# Mutating a minibinder against NADH-quinone oxidoreductase subunit E

Our target, from bacterial NADH-quinone oxidoreductase subunit E: MSADVRALEPQAKEILARYDQKKAAMLPLLHLVQERFGLISPEAERWVGEQTGVAVSHVHEVVTFYTMYRTKAIGRCHIQVCTNLPCVLRGAESALAYLKERLGIDVGETTPDGQFTLSSVECLCACEIAPMAQVNDRYVGPLDRSAIDRVLEEGGHVA

Our starting binder, 63 residues long: NRRERDRRFARRLRREFRILFENFEDFLRSPRLSEADERLQIRSFDRELRRELHSIADFLRNR

The binder laid two helices and their connecting loop across a site that included target residues Arg18 to His31, Glu61 to Thr67, and loops around Asn84 and Cys125. Structures and outcomes alike were computed, not measured in an assay. Each step mutated the best binder so far, which I'll call the reference.

## Step 1: Ser30Ala

Ser30, in the binder's loop, rested against target Tyr19. Ser30Ala was expected to weaken binding and was dropped. Alanine still touched that tyrosine, but binder Asp37 and Gln41 lost their contacts with it, so serine may have helped position its neighbours.

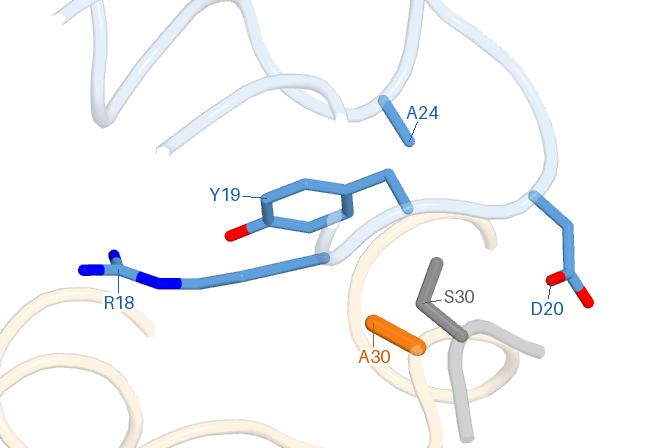
Ser30Ala, with the old side chain gray, the new one orange, and target Arg18, Tyr19, Asp20 and Ala24 blue. These views use one predicted model apiece and draw its polar contacts as dashes; some don't hold up in repeat predictions, and the text doesn't count them.

## Step 2: Asp26Ser, Gln41Phe, Glu48Tyr

On the binder's first helix, Asp26 formed a salt bridge with target Lys23. On the second, Gln41 and Glu48 hydrogen-bonded to target Tyr19 and Thr67, respectively. The predicted effect on affinity was severely detrimental, and the reference stayed. The variant could not be placed reliably, perhaps because three polar links were disturbed together.

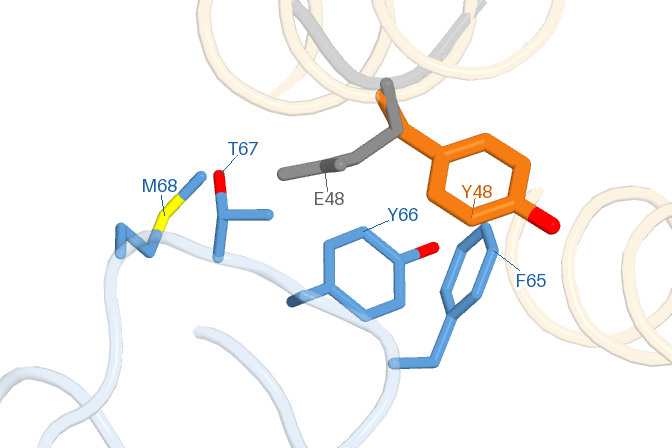
Glu48Tyr, overlaid on the reference pose, beside target Phe65 to Met68.

## Step 3: Leu20Ser, Arg47Tyr, Glu48Val

Leu20, on the binder's first helix, lay against target Phe65 and Tyr66, while binder Arg47 and Glu48 hydrogen-bonded to target Thr67. In predicted binding, this trio was a long way behind the reference and was discarded. No dependable pose emerged, and no single mutation could be blamed.

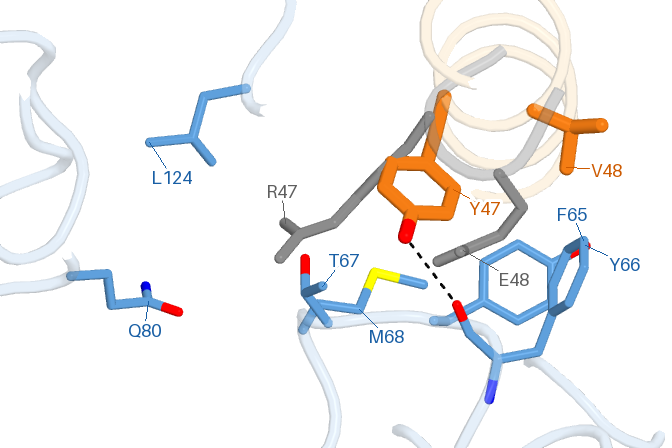
Arg47Tyr and Glu48Val near target Phe65 to Met68.

## Step 4: Phe27Ala

Phe27, late in the binder's first helix, had no consistent target contact. The computed call on Phe27Ala was favorable, and it entered the reference. Alanine only grazed target Tyr19 and Ala24, but binder Ser30 gained a hydrogen bond to the target's Asp20 backbone. Removing the bulky ring may have let the loop settle.

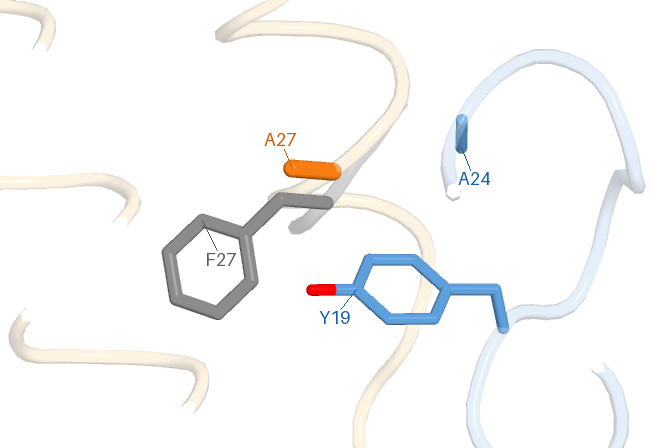
Phe27Ala beside target Tyr19 and Ala24.

## Step 5: Asp26Leu, Arg29Gln

On the first helix, binder Asp26 paired with target Lys23, and Arg29 brushed target Asp20. My read of the prediction was probably no real difference, so neither mutation was kept. Leucine nestled against target Lys23 and Ala24, and glutamine hydrogen-bonded to target Gln21, plausibly offsetting the lost salt bridge.

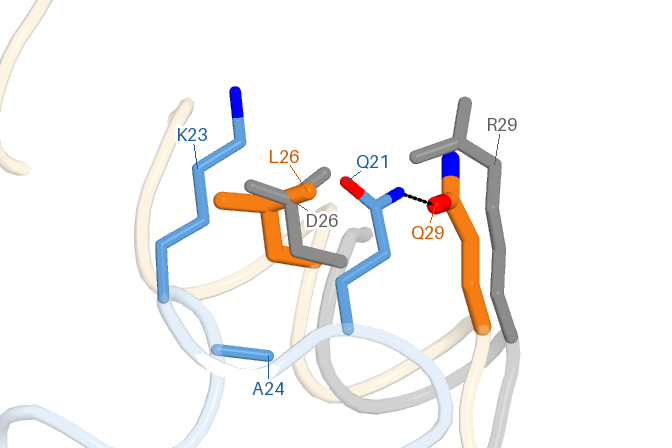
Asp26Leu and Arg29Gln with target Gln21, Lys23 and Ala24.

## Step 6: Asp26Glu, Ser30Pro, Asp46Tyr

Binder Asp26 still paired with target Lys23, Ser30 met target Tyr19 and Asp20, and Asp46, on the second helix, skimmed target Cys125. These mutations were expected to weaken binding greatly and were dropped. There was no trustworthy pose to explain why, though proline might have distorted the loop.

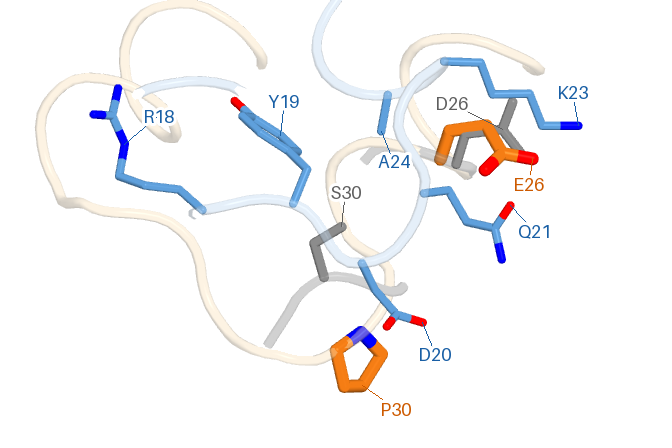
Asp26Glu and Ser30Pro near target Tyr19, Asp20 and Lys23.

## Step 7: Glu48Leu

Binder Glu48 lay against target Phe65 and Tyr66 and hydrogen-bonded to both the backbone and side chain of target Thr67. The modelled effect of Glu48Leu on affinity was strongly detrimental, so glutamate stayed. Leucine touched both rings and target Met68, but its side chain cannot form hydrogen bonds. Hydrophobic contact apparently could not replace them.

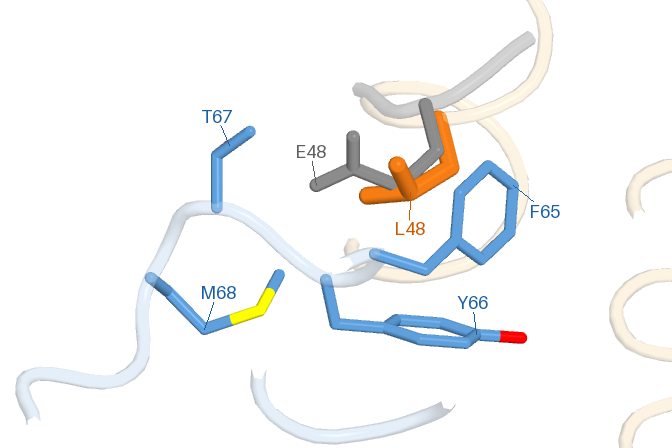
Glu48Leu with target Phe65, Tyr66, Thr67 and Met68.

## Step 8: Ser34Asp, Glu48Trp, Glu52Val

Binder Glu48 held target Thr67, while Ser34 in the loop and Glu52 on the second helix just reached target Arg18 and Phe65, respectively. For predicted binding, this was a major setback, and the reference stood. No reliable pose was found. Losing Glu48 was a likely contributor, given step 7.

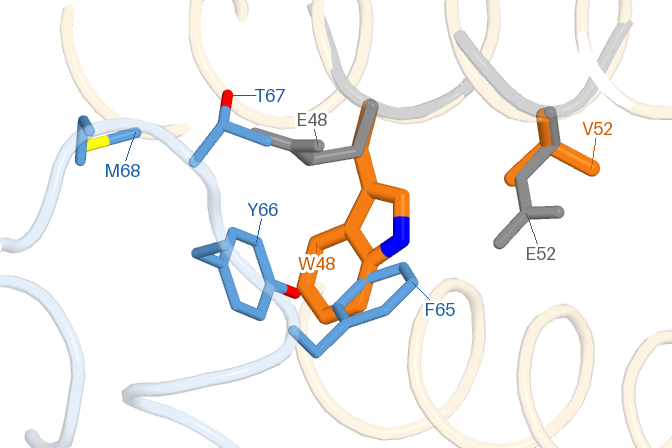
Glu48Trp and Glu52Val, overlaid on the reference pose, near target Phe65 to Met68.

## Step 9: Asp26Leu, Ser34Thr, Gln41His

Binder Asp26 bridged to target Lys23, Ser34 grazed target Arg18, and Gln41 hydrogen-bonded to target Tyr19. The computed verdict was favorable, and all three mutations were carried forward.

Histidine preserved the hydrogen bond while fitting its ring against target Tyr19, Leu27 and Pro28. Threonine leaned on target Arg18, and leucine covered target Lys23 and Ala24. Closer packing probably helped, though no mutation was tested alone.

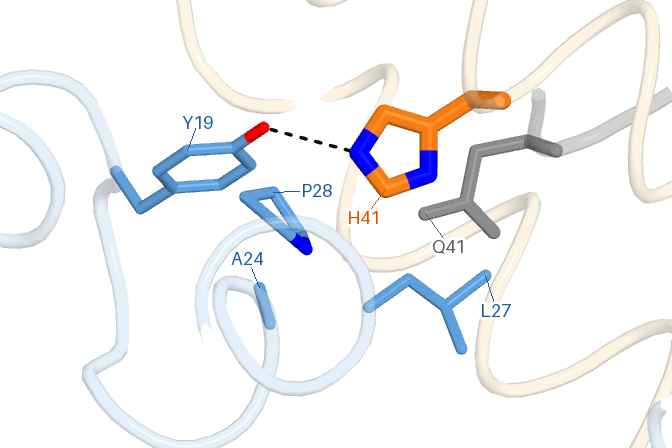
Gln41His among target Tyr19, Ala24, Leu27 and Pro28.

## Step 10: Asn23Tyr, Glu52Ile

Asn23, on the binder's first helix, hydrogen-bonded to target Tyr66, and binder Glu52 hardly reached target Phe65. I read the prediction as a probable gain in affinity, and both mutations joined the reference.

Tyrosine lay against target Lys23, Met26, His58 and Val62, hydrogen-bonding to His58, while isoleucine met target Phe65. Binder Arg18 and Glu22 also gained salt bridges to target Glu61 and Lys23, respectively. Both new side chains plausibly covered nonpolar surface better, but their contributions could not be separated.

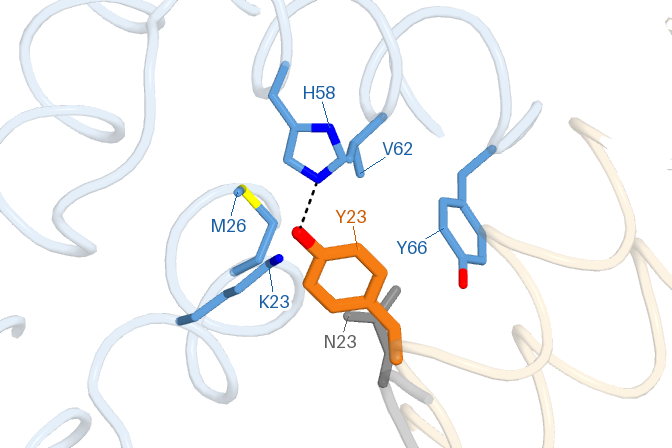
Asn23Tyr with target Lys23, Met26, His58, Val62 and Tyr66.

## Step 11: Arg32Lys

Arg32, in the binder's loop, hydrogen-bonded to the backbone of target Ala17. Arg32Lys was expected to leave binding about as it was and was not kept. Lysine rested on target Arg18 instead, seemingly an even trade.

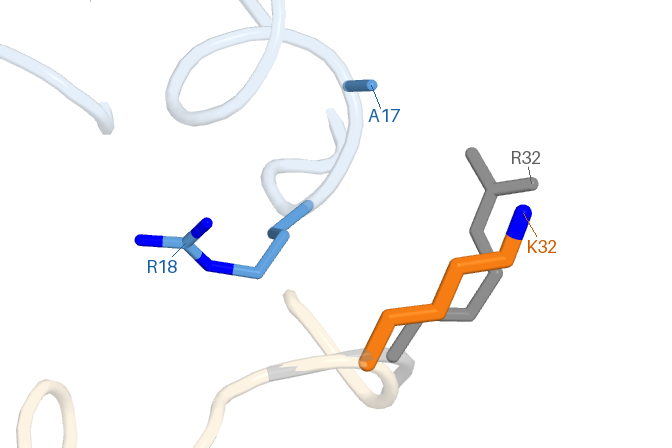
Arg32Lys beside target Ala17 and Arg18.

## Step 12: Glu22Gln

Glu22, on the binder's first helix, formed a salt bridge with target Lys23. No real effect on affinity was predicted for Glu22Gln, and the reference stayed. Uncharged glutamine only brushed target Lys23 and His58, suggesting that the bridge had added little.

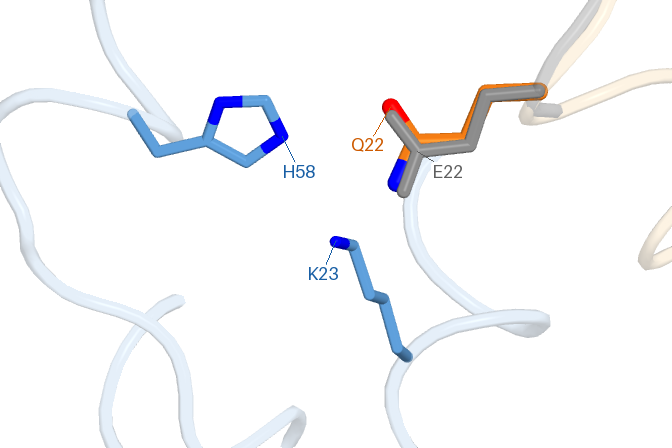
Glu22Gln near target Lys23 and His58.

## Step 13: Leu26Asn, His41Tyr

Binder Leu26 covered target Gln21, Lys23 and Ala24, and His41 engaged target Tyr19 and Leu27. In modelled binding, this pair fell far below the reference and was discarded.

Asparagine retained only target Ala24. Tyrosine kept histidine's contacts and added target Pro28 and a hydrogen bond to the Ala24 backbone, while binder Ser30 switched its hydrogen bond from target Asp20 to target Arg18. Lost leucine packing or a loop displaced by the larger ring might have outweighed the additions.

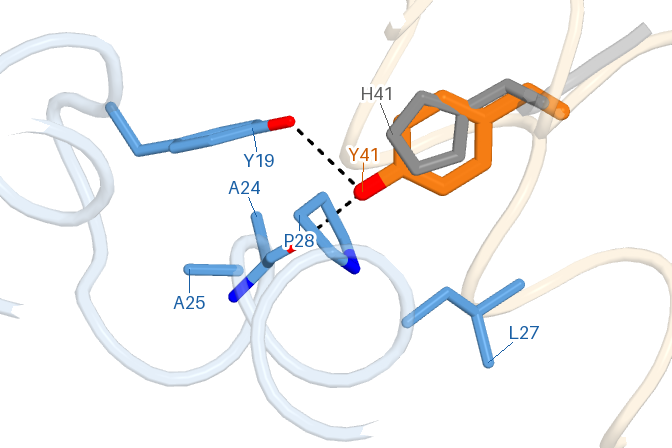
His41Tyr among target Tyr19, Ala24, Leu27 and Pro28.

## Step 14: Glu48Arg

Binder Glu48 still hydrogen-bonded to target Thr67. The computed call on Glu48Arg was highly unfavorable, so glutamate remained. Arginine bonded to the backbone of target Phe65 instead, and binder Arg47 and Arg51 lost their hydrogen bonds to target Thr67 and Phe65. As with leucine, the likely problem was a side chain unable to accept hydrogen bonds from Thr67.

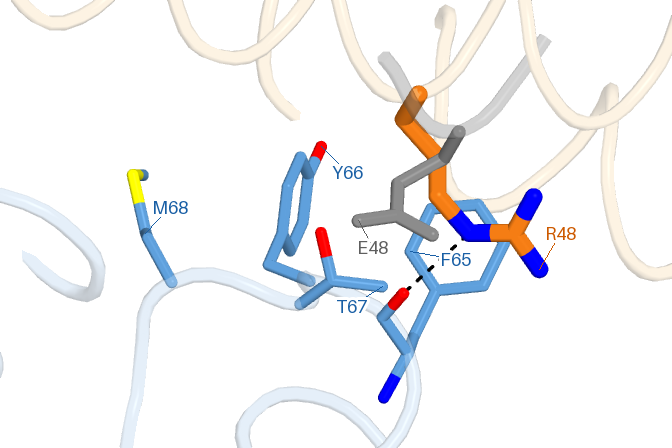
Glu48Arg beside target Phe65 to Met68.

## Step 15: Glu16Ile, Arg32Tyr, Leu33Ile

Glu16, on the binder's first helix, touched target Phe65. In the loop, Arg32 bonded to target Ala17, and Leu33 lay against target Arg18 and Tyr19. My read of the prediction was a probable loss in affinity, and the mutations were dropped.

Ile16 kept its contact, Tyr32 traded its hydrogen bond for packing against target Arg18, and Ile33 retained only target Tyr19. Binder Arg18 also lost its bridge to target Glu61. These losses may have added up.

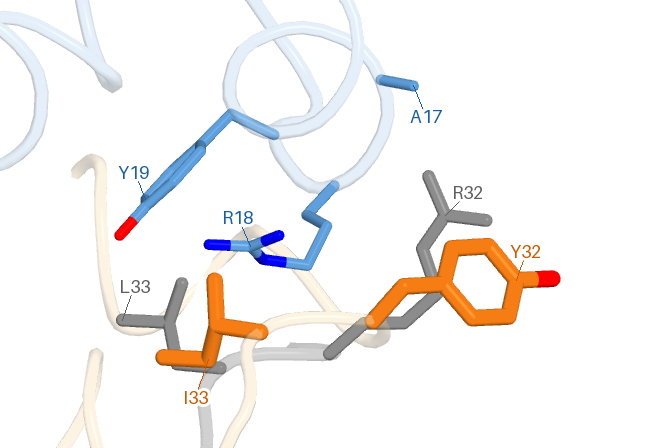
Leu33Ile and Arg32Tyr with target Ala17, Arg18 and Tyr19.

## Step 16: Leu26Met, Asp37Gln, Arg47Gln

Binder Leu26 covered target Gln21, Lys23 and Ala24. On the second helix, Asp37 paired with target Arg18, and Arg47 hydrogen-bonded to target Thr67 and Gln134. The mutations were expected to leave binding essentially unchanged and were not adopted.

Methionine matched leucine's contacts, Gln37 still touched target Tyr19, and Gln47 still bonded to target Thr67. The lost links to target Arg18 and Gln134 therefore seemed dispensable.

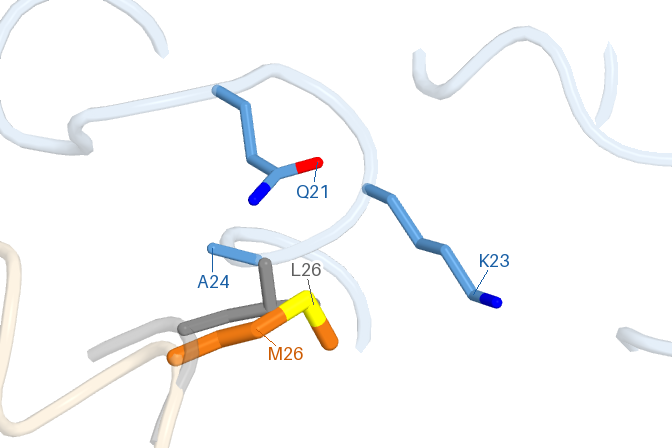
Leu26Met beside target Gln21, Lys23 and Ala24.

## The final design and what this target wants

The best design came from step 10 and carried Asn23Tyr, Asp26Leu, Phe27Ala, Ser34Thr, Gln41His and Glu52Ile. It was predicted to bind far better than the start, with a confidently modelled interface.

Its sequence: NRRERDRRFARRLRREFRILFEYFELALRSPRLTEADERLHIRSFDRELRRILHSIADFLRNR

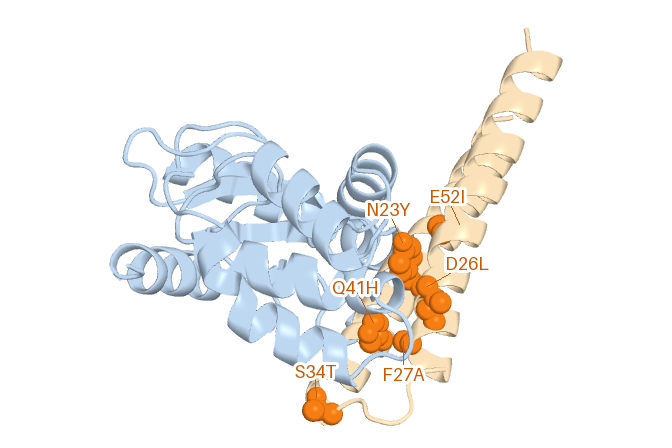
The final complex, with the target pale blue, the binder pale orange, and side chains that differ from the start as orange spheres.

So what did the predictions favor? Most clearly, they favored glutamate at binder position 48, hydrogen-bonded to target Thr67. Nearby, the best design covered target Phe65 with aliphatic side chains at 19, 20 and 52, and reached target His58 with tyrosine at 23. Around target Tyr19 and Ala24, the favored binder combination was leucine or methionine at 26, a small residue at 27, serine at 30, threonine at 34 and histidine at 41.

Charge seemed negotiable at binder positions 22, 37 and 47, where glutamine was tolerated. The predictions argued against replacing binder Glu48 or Ser30, and against pairing a short polar residue at 26 with a larger ring at 41.